# Side-chain edits to a minibinder against a DUF3368 domain-containing protein

The target is a DUF3368 domain-containing protein from Spirochaetota, or possibly one domain of it.

Target sequence: MKKAVINASPIISLCKIGVENILFELFEKVFITDEVIGEIDSKPGRMSNFIKDSIAIGKLKKYSVAKKSMIDDLYGKMHKGELSVVIAGLELQADYVIIDEIAARNFAESLSLNPIGTIGLLRIAKKKGLIQSVKPFLMELREKGMWLSKQIIEKIIK

Starting binder sequence: DRRRRRDDLDDDDEDELFRELARIFRDYRNGVSSYETFSKSLETLYRLAEKHPRLLSIYDAYMELAAMAASRRSSSSQ

Co-folded model of the target and the binder:
């Protein structure tokens, strides 16, 4: 019953810190669009293999956006991957769209979708007992190049 | 910066239109604005966009997505 559509950046972040499998504990169905797959496949490696393997065993569900013309109409305002996630969220009646980028989150919210980012996923995982603490993962993400405001870090740690 | 000098005003206008549409819809859905304010804001943006094909394309696409969102709410009660 909880359906999510995920963008590339949250998958990258979760893979970098080794907790990508929390996605399958938090949501009953996790969808990934053709556009997001295409963005990740342009850089082959461990994460691309995770996605291919997860699709092959049915843990990630590949989704082709029906209203592809809308992507072309809005392209340039944000990446095609982000657009595809929002449109897929509407088409699938997803409970969540998993997006880190602020403009894409604002876009999703304006359309009554429920955007959640990587940090939000870690908070929910902690609340559900899947991880013990958010802080070590946030420090690791920052170490590995994710920009986190000092304000966000302080709020989460408290 | 030279990108402020433009034969093609629409790049900055496109970004502004997109952000304003997002704000208008969020404010209305969150109860921050009345329907009258929401409706007038959309009409104002339409009048600005209607004479510029690229802006109108963005406006129309956004309106179609907003219609999908409204239809989704009706279905999600199930």
């Amino acid at each position: 019953m909880k359906k999510a559509v995920i963008n590339a950046s949250p998958i990258i972040s979760l893979c970098k810190i080794g907790v990508e499998n929390i996605l399958f504990e938090l949501f009953e169905k996790v969808f990934i669009t053709d556009e997001v797959i295409g963005e990740i496949d342009s850089k082959p490696g461990r994460m691309s293999n995770f996605i291919k393997d997860s699709i092959a065993i049915g843990k990630l569900k590949k989704y082709s956006v029906a209203k592809k013309s809308m992507i072309d109409d809005l392209y340039g305002k944000m990446h095609k991957g982000e657009l595809s996630v929002v449109i897929a969220g509407l088409e699938l009646q997803a409970d969540y769209v998993i997006i880190d980028e602020i403009a894409a989150r604002n876009f999703a919210e304006s359309l009554s979708l429920n955007p959640i980012g990587t940090i939000g996923l870690l908070r929910i995982a902690k609340k559900k007992g899947l991880i013990q603490s958010v802080k070590p993962f946030l420090m690791e993400l920052r170490e590995k190049g994710m920009w986190l405001s000092k304000q966000i870090i302080e709020k989460i740690i408290k | 910066d030279r990108r402020r000098r433009r034969d093609d005003l629409d790049d900055d206008d496109e970004d502004e239109l997109f952000r304003e549409l997002a704000r208008i819809f969020r404010d209305y859905r969150n109860g921050v604005s009345s329907y009258e304010t929401f409706s007038k804001s959309l009409e104002t943006l339409y009048r600005l966009a209607e004479k510029h094909p690229r802006l109108l394309s963005i406006y129309d696409a956004y309106m179609e997505l907003a219609a999908m969102a409204a239809s989704r709410r009706s279905s999600s009660s199930q």

All structures and binding effects described here are computed predictions, not experimental measurements.

(1) The first trial applies A61W+A66M+R72Y to helix 3 of the starting design, which is the reference until a better design replaces it. Binder Ala61 rests against target Met70 and Leu74, and Ala66 grazes target Leu111. Binder Arg72 lies along target Leu90 and Gln93 and hydrogen-bonds to the backbone of Ala94 and Ser112. The modelled interface deteriorates, and the edits are dropped. Trp61 bonds to the backbone of target Met70 and reaches Leu83 and Phe107, while Met66 meets target Leu111. Tyr72 contacts target Leu90 and Glu91 without arginine's hydrogen bonds, and binder Arg54 loses its bonds to the backbone of target Asp73 and Tyr75. These polar losses may outweigh the added packing, although no single edit can be blamed.

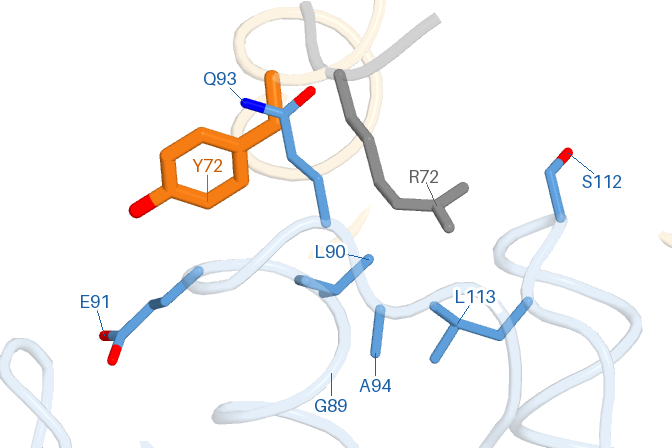
R72Y near target Leu90, Glu91, Gln93, Ala94 and Ser112, with the old side chain in gray, the new one in orange and target residues in blue. These views use one predicted model apiece and draw its polar contacts as dashes; only those that persist from model to model count as bonds in the text.

(2) N30H alters a helix 1 asparagine that has no stable contact with the target. Predicted affinity is essentially unchanged, so the reference stands. His30 only brushes target Glu109, which suggests a peripheral position, and binder Arg72 loses its bond to the backbone of target Ser112.

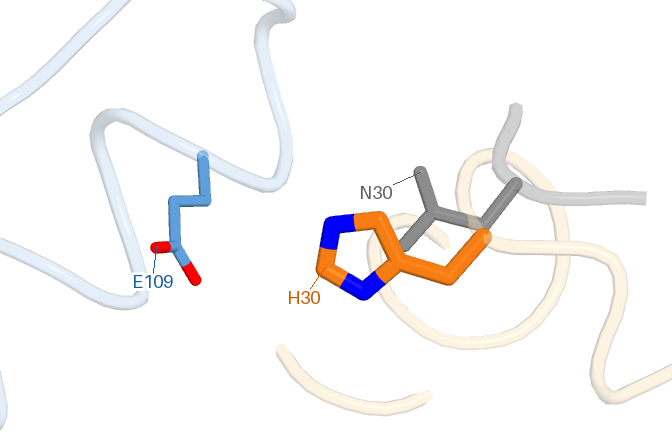
N30H beside target Glu109.

(3) D15A removes a helix 1 carboxylate that forms a salt bridge with target Lys77. The edit is computed to be neutral and is not kept. Ala15 still touches the lysine. The charge pair may be worth little, as is common where water competes for both partners.

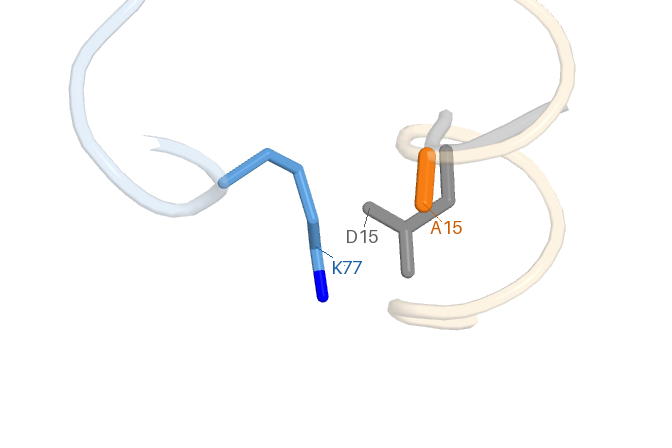
D15A beside target Lys77.

(4) A61G deletes the methyl group that binder Ala61 sets against target Met70 and Leu74. This is expected to reduce affinity, and alanine stays. Gly61 keeps only a faint contact with Met70, although binder Leu65 now reaches target Leu74. The likely costs are the loss of a small nonpolar contact and glycine's poor tendency to form a helix.

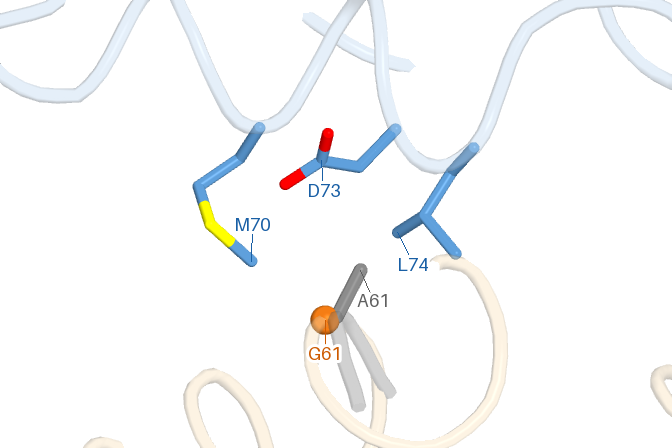
A61G with target Met70, Asp73 and Leu74.

(5) N30I puts a branched hydrocarbon in place of binder Asn30, which lacks a lasting target partner. The modelled interface is about as good as before, and the edit is set aside. Ile30 finds no partner either, while binder Arg26 loses contact with target Asn106. Like histidine, isoleucine seems to sit too far out to matter.

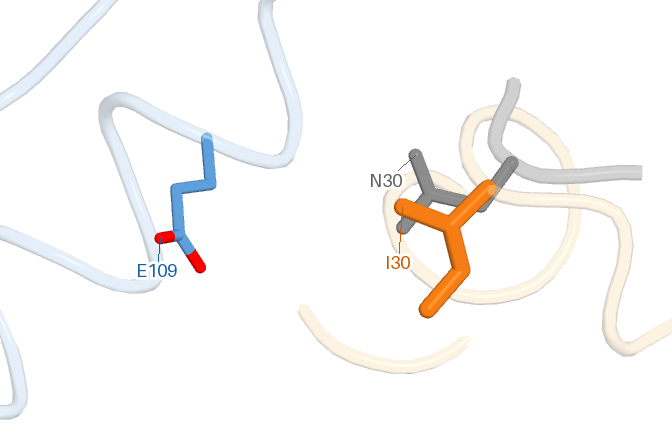
N30I with target Glu109.

(6) A22V enlarges a helix 1 alanine that only skims target Asn106 and Ser110. The modelled interface improves greatly, and this design becomes the reference. Val22 settles against target Asn106 and Phe107, with no contacts gained or lost elsewhere. Its extra methyl groups probably fill space that alanine leaves open beside the aromatic ring, extending the nonpolar patch that binder Phe18, Tyr62 and Leu65 form around it.

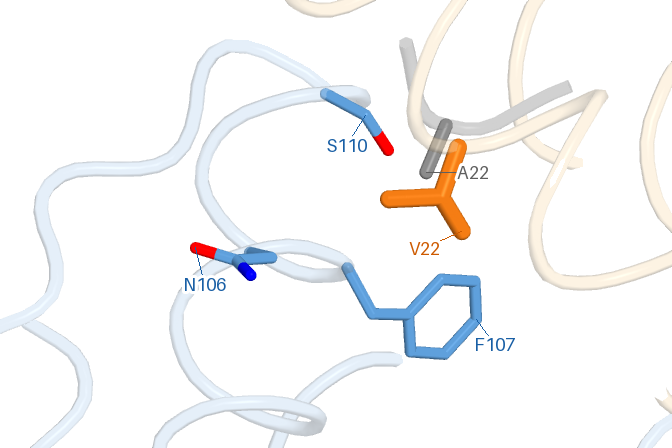
A22V among target Asn106, Phe107 and Ser110.

(7) E14F+R29A+S57R involves both contacting helices. On helix 1 of the reference, Glu14 forms a salt bridge with target Lys77, while Arg29 touches target Ser112 and engages both the charge and the backbone of Glu109. On helix 3, Ser57 lightly contacts target Asp73. The combination is computed to be favorable, and all three edits are carried forward. Arg57 forms a salt bridge with Asp73, whereas Phe14 has no settled contact and Ala29 scarcely reaches Glu109. Target Lys77 now pairs with binder Asp12, keeps only a packing contact with binder Asp15, and parts from binder Phe18. The new charge pairs may compensate for those lost, but the gain cannot be assigned to any one edit.

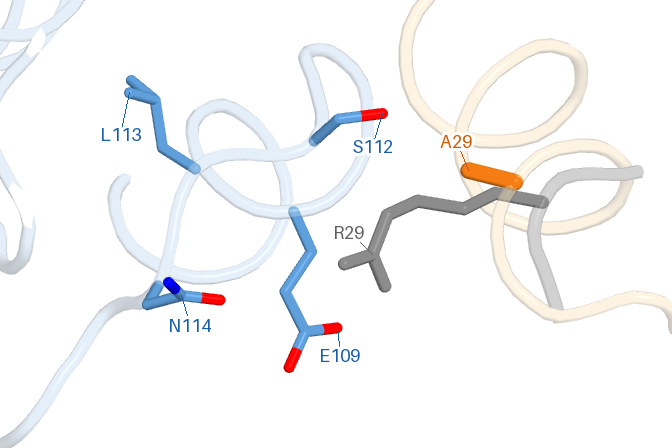
R29A with target Glu109, Ser112, Leu113 and Asn114.

(8) R72Q shortens and neutralizes the binder arginine that contacts target Leu90 and Gln93 and bonds to the backbone of Ala94 and Ser112. No appreciable change in affinity is expected, and arginine is retained. Gln72 stays against Gln93 and bonds to the Leu90 backbone instead, so one polar attachment may substitute for another. The salt bridge from binder Arg57 to target Asp73 also disappears.

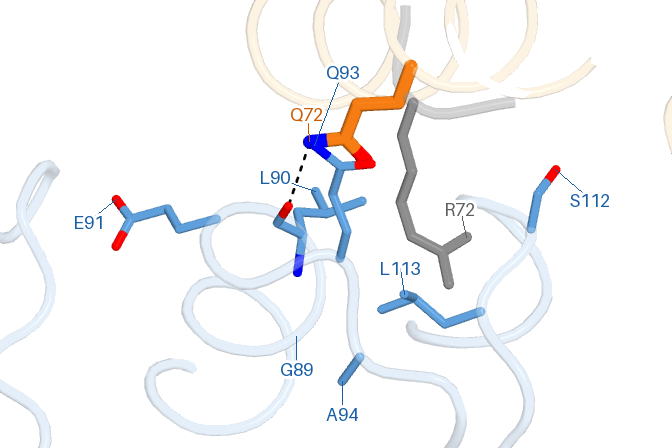
R72Q near target Leu90, Gln93, Ala94 and Ser112.

(9) In A29E+Y62W+E64L, the first edit replaces an alanine in marginal contact with target Glu109. On helix 3, binder Tyr62 leans on target Phe107 and hydrogen-bonds to Ser110, while binder Glu64 pairs with target Lys67 and touches Met70. The set is computed to be strongly unfavorable and is discarded. The binder can no longer be placed reliably on the target, so there are no new contacts to interpret. Repulsion from target Glu109, crowding by tryptophan and loss of the Lys67 salt bridge are all plausible, but cannot be separated.

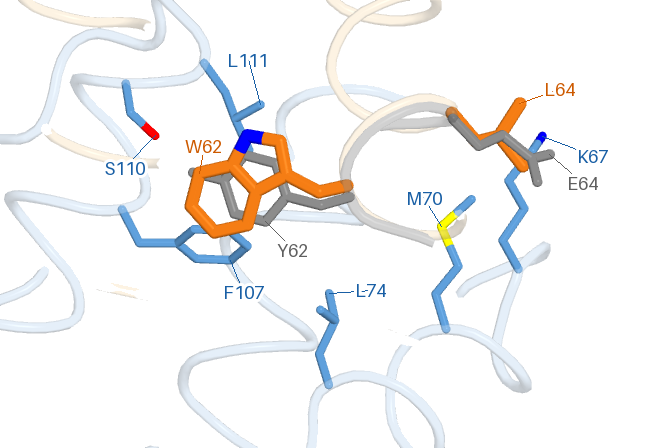
Y62W+E64L with target Lys67, Met70, Phe107 and Ser110.

(10) D15Q+I58A+R72K changes binder Asp15, which touches target Lys77, and Ile58 on helix 3, which grazes target Asp73 and Leu74. It also replaces Arg72, with its contacts to target Leu90 and Gln93 and its bonds to the Ala94 and Ser112 backbone. The net computed effect is negligible, leaving the reference in place. Gln15 and Ala58 make much the same contacts as their predecessors, but Lys72 retains only Gln93. Binder Phe14 meanwhile settles onto target Leu74, Tyr75 and Gly76, so gains and losses may cancel.

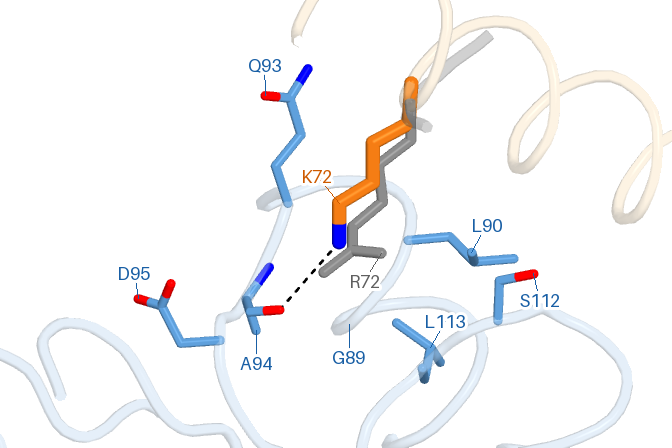
R72K near target Leu90, Gln93, Ala94 and Ser112.

(11) F18N+F25L+A61S replaces two aromatic residues on helix 1 and adds a hydroxyl on helix 3. Binder Phe18 covers target Leu74, Met78 and Phe107, Phe25 lies on target Ser110, and Ala61 meets target Leu74. Together the edits are expected to reduce affinity sharply, and none is kept. Asn18 has only a glancing contact with Leu74. Leu25 preserves the Ser110 contact, and Ser61 keeps Leu74 while bonding to target Asp73. Elsewhere, binder Asp15 regains its salt bridge to target Lys77, and Val22 reaches target Ser110. Uncovering the hydrophobic patch beneath Phe18 is the most evident loss and a plausible cause, though that edit is not tested alone.

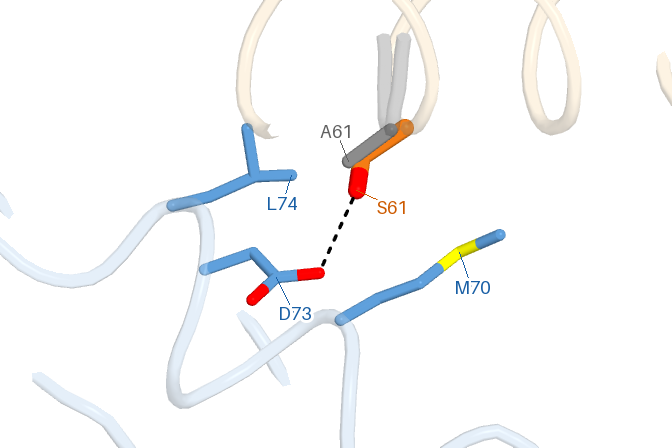
A61S with target Met70, Asp73 and Leu74.

(12) R19D reverses the charge of a helix 1 residue with no persistent target contact. The modelled interface neither improves nor deteriorates, and the reference is unchanged. Asp19 also stays clear of the target. The salt bridges from binder Asp12 to target Lys77 and from binder Arg57 to target Asp73 both lapse, suggesting that neither is essential.

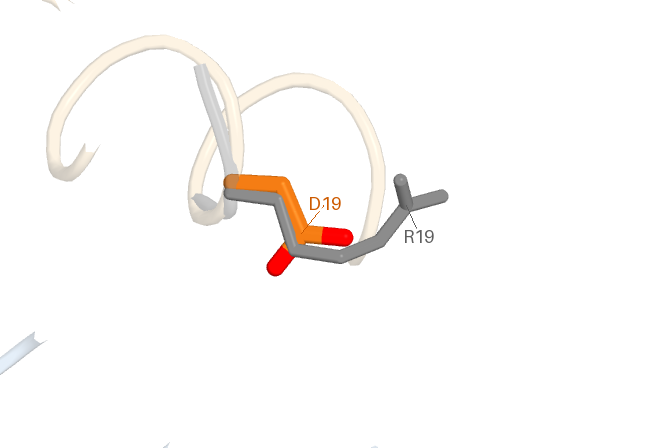
R19D, with no target residue near enough to be drawn.

(13) F25K exchanges the binder ring lying on target Ser110 for a flexible, charged chain. Computed to be roughly neutral, the edit is not adopted. Lys25 maintains the contact and adds a hydrogen bond to the Ser110 backbone. Binder Phe18 reaches target Leu83, Tyr62 reaches target Leu111, and Arg72 bonds to the backbone of target Leu90. These additions bring no clear benefit, and lysine's methylene groups may simply stand in for the ring.

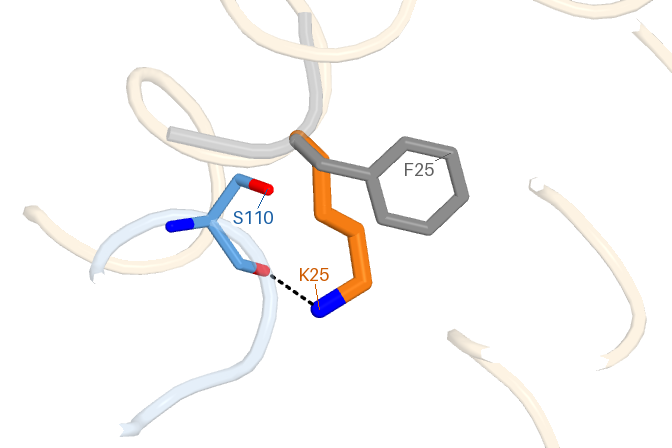
F25K beside target Ser110.

(14) F25Y adds a hydroxyl to the same binder ring over target Ser110. Expected affinity stays about level, and phenylalanine remains. Tyr25 holds that contact, and binder Tyr62 again gains target Leu111. Position 25 apparently accepts quite different side chains that can reach the serine.

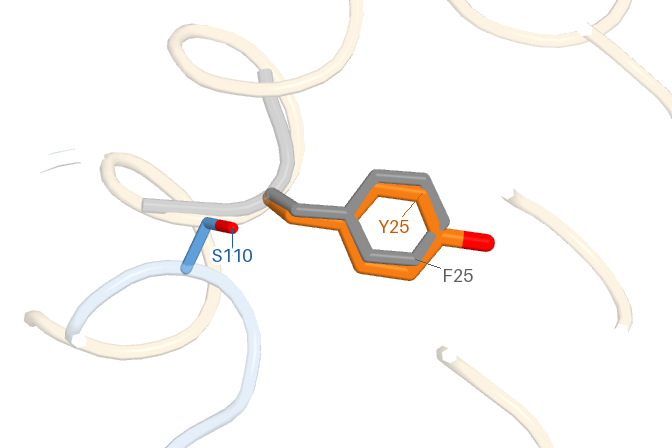
F25Y beside target Ser110.

(15) I58M substitutes a longer, unbranched chain for the binder isoleucine that skims target Asp73 and Leu74. The edit is expected to enhance affinity and enters the reference. Met58 makes fuller contact with Leu74, and binder Phe14 lies against target Leu74, Tyr75 and Gly76, although binder Arg57 loses its salt bridge. Methionine probably reaches nonpolar surface that neither isoleucine nor alanine covers well. The same Phe14 contacts appear without net gain in trial 10, so they are a less convincing explanation on their own.

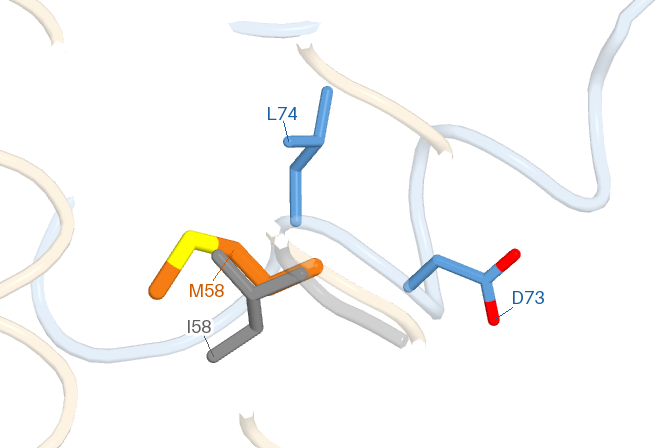
I58M with target Asp73 and Leu74.

(16) R72Q is applied to the Met58 reference, in which binder Arg72 touches target Gln93 and bonds to the backbone of Ala94 and Ser112. The computed outcome is about even, and the edit is left out. As in trial 8, Gln72 keeps Gln93 and bonds to the backbone of target Leu90, probably a comparable exchange. Binder Leu65 loses contact with target Phe107 without an evident net penalty.

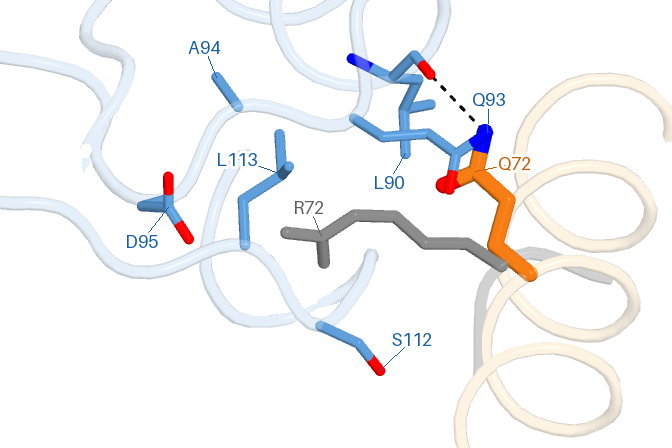
R72Q among target Leu90, Gln93, Ala94 and Ser112.

The best design overall is that of trial 15, which carries E14F+A22V+R29A+S57R+I58M. Its interface is confidently predicted and is computed to be far more favorable than the starting one.

Final binder sequence: DRRRRRDDLDDDDFDELFRELVRIFRDYANGVSSYETFSKSLETLYRLAEKHPRLLRMYDAYMELAAMAASRRSSSSQ

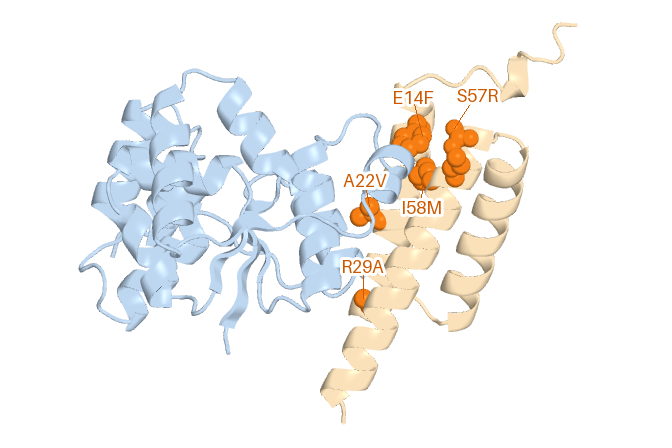
The whole final complex, with the target in pale blue, the binder in pale orange and side chains that differ from the start as orange spheres.

The predictions favor close nonpolar coverage of target Leu74 and Phe107 by binder helices 1 and 3. The clearest gains come where a side chain initially falls just short of that surface: valine at binder position 22 reaches Phe107, and methionine at 58 reaches Leu74. Around them, the favored binder has aromatic rings at 14, 18 and 62 and a small alanine at 61. Binder Leu65, Met68 and Ala69 extend the coverage toward target Leu90 and Leu111, though no trial tests them.

At the polar margins, the favored design keeps the hydrogen bond from binder Tyr62 to target Ser110 and the salt bridge from binder Glu64 to target Lys67. Binder position 72 can bond to the target backbone through either arginine or glutamine. Positions 15, 19, 25 and 30 tolerate the single edits tried, and individual salt bridges to target Asp73 and Lys77 appear dispensable.

The predictions argue against glycine at binder position 61. With less certainty, because the evidence comes from combined edits, they also discourage a small polar residue at 18, tryptophan at 61 or 62, an acid at 29 beside target Glu109, and removal of the acid at 64.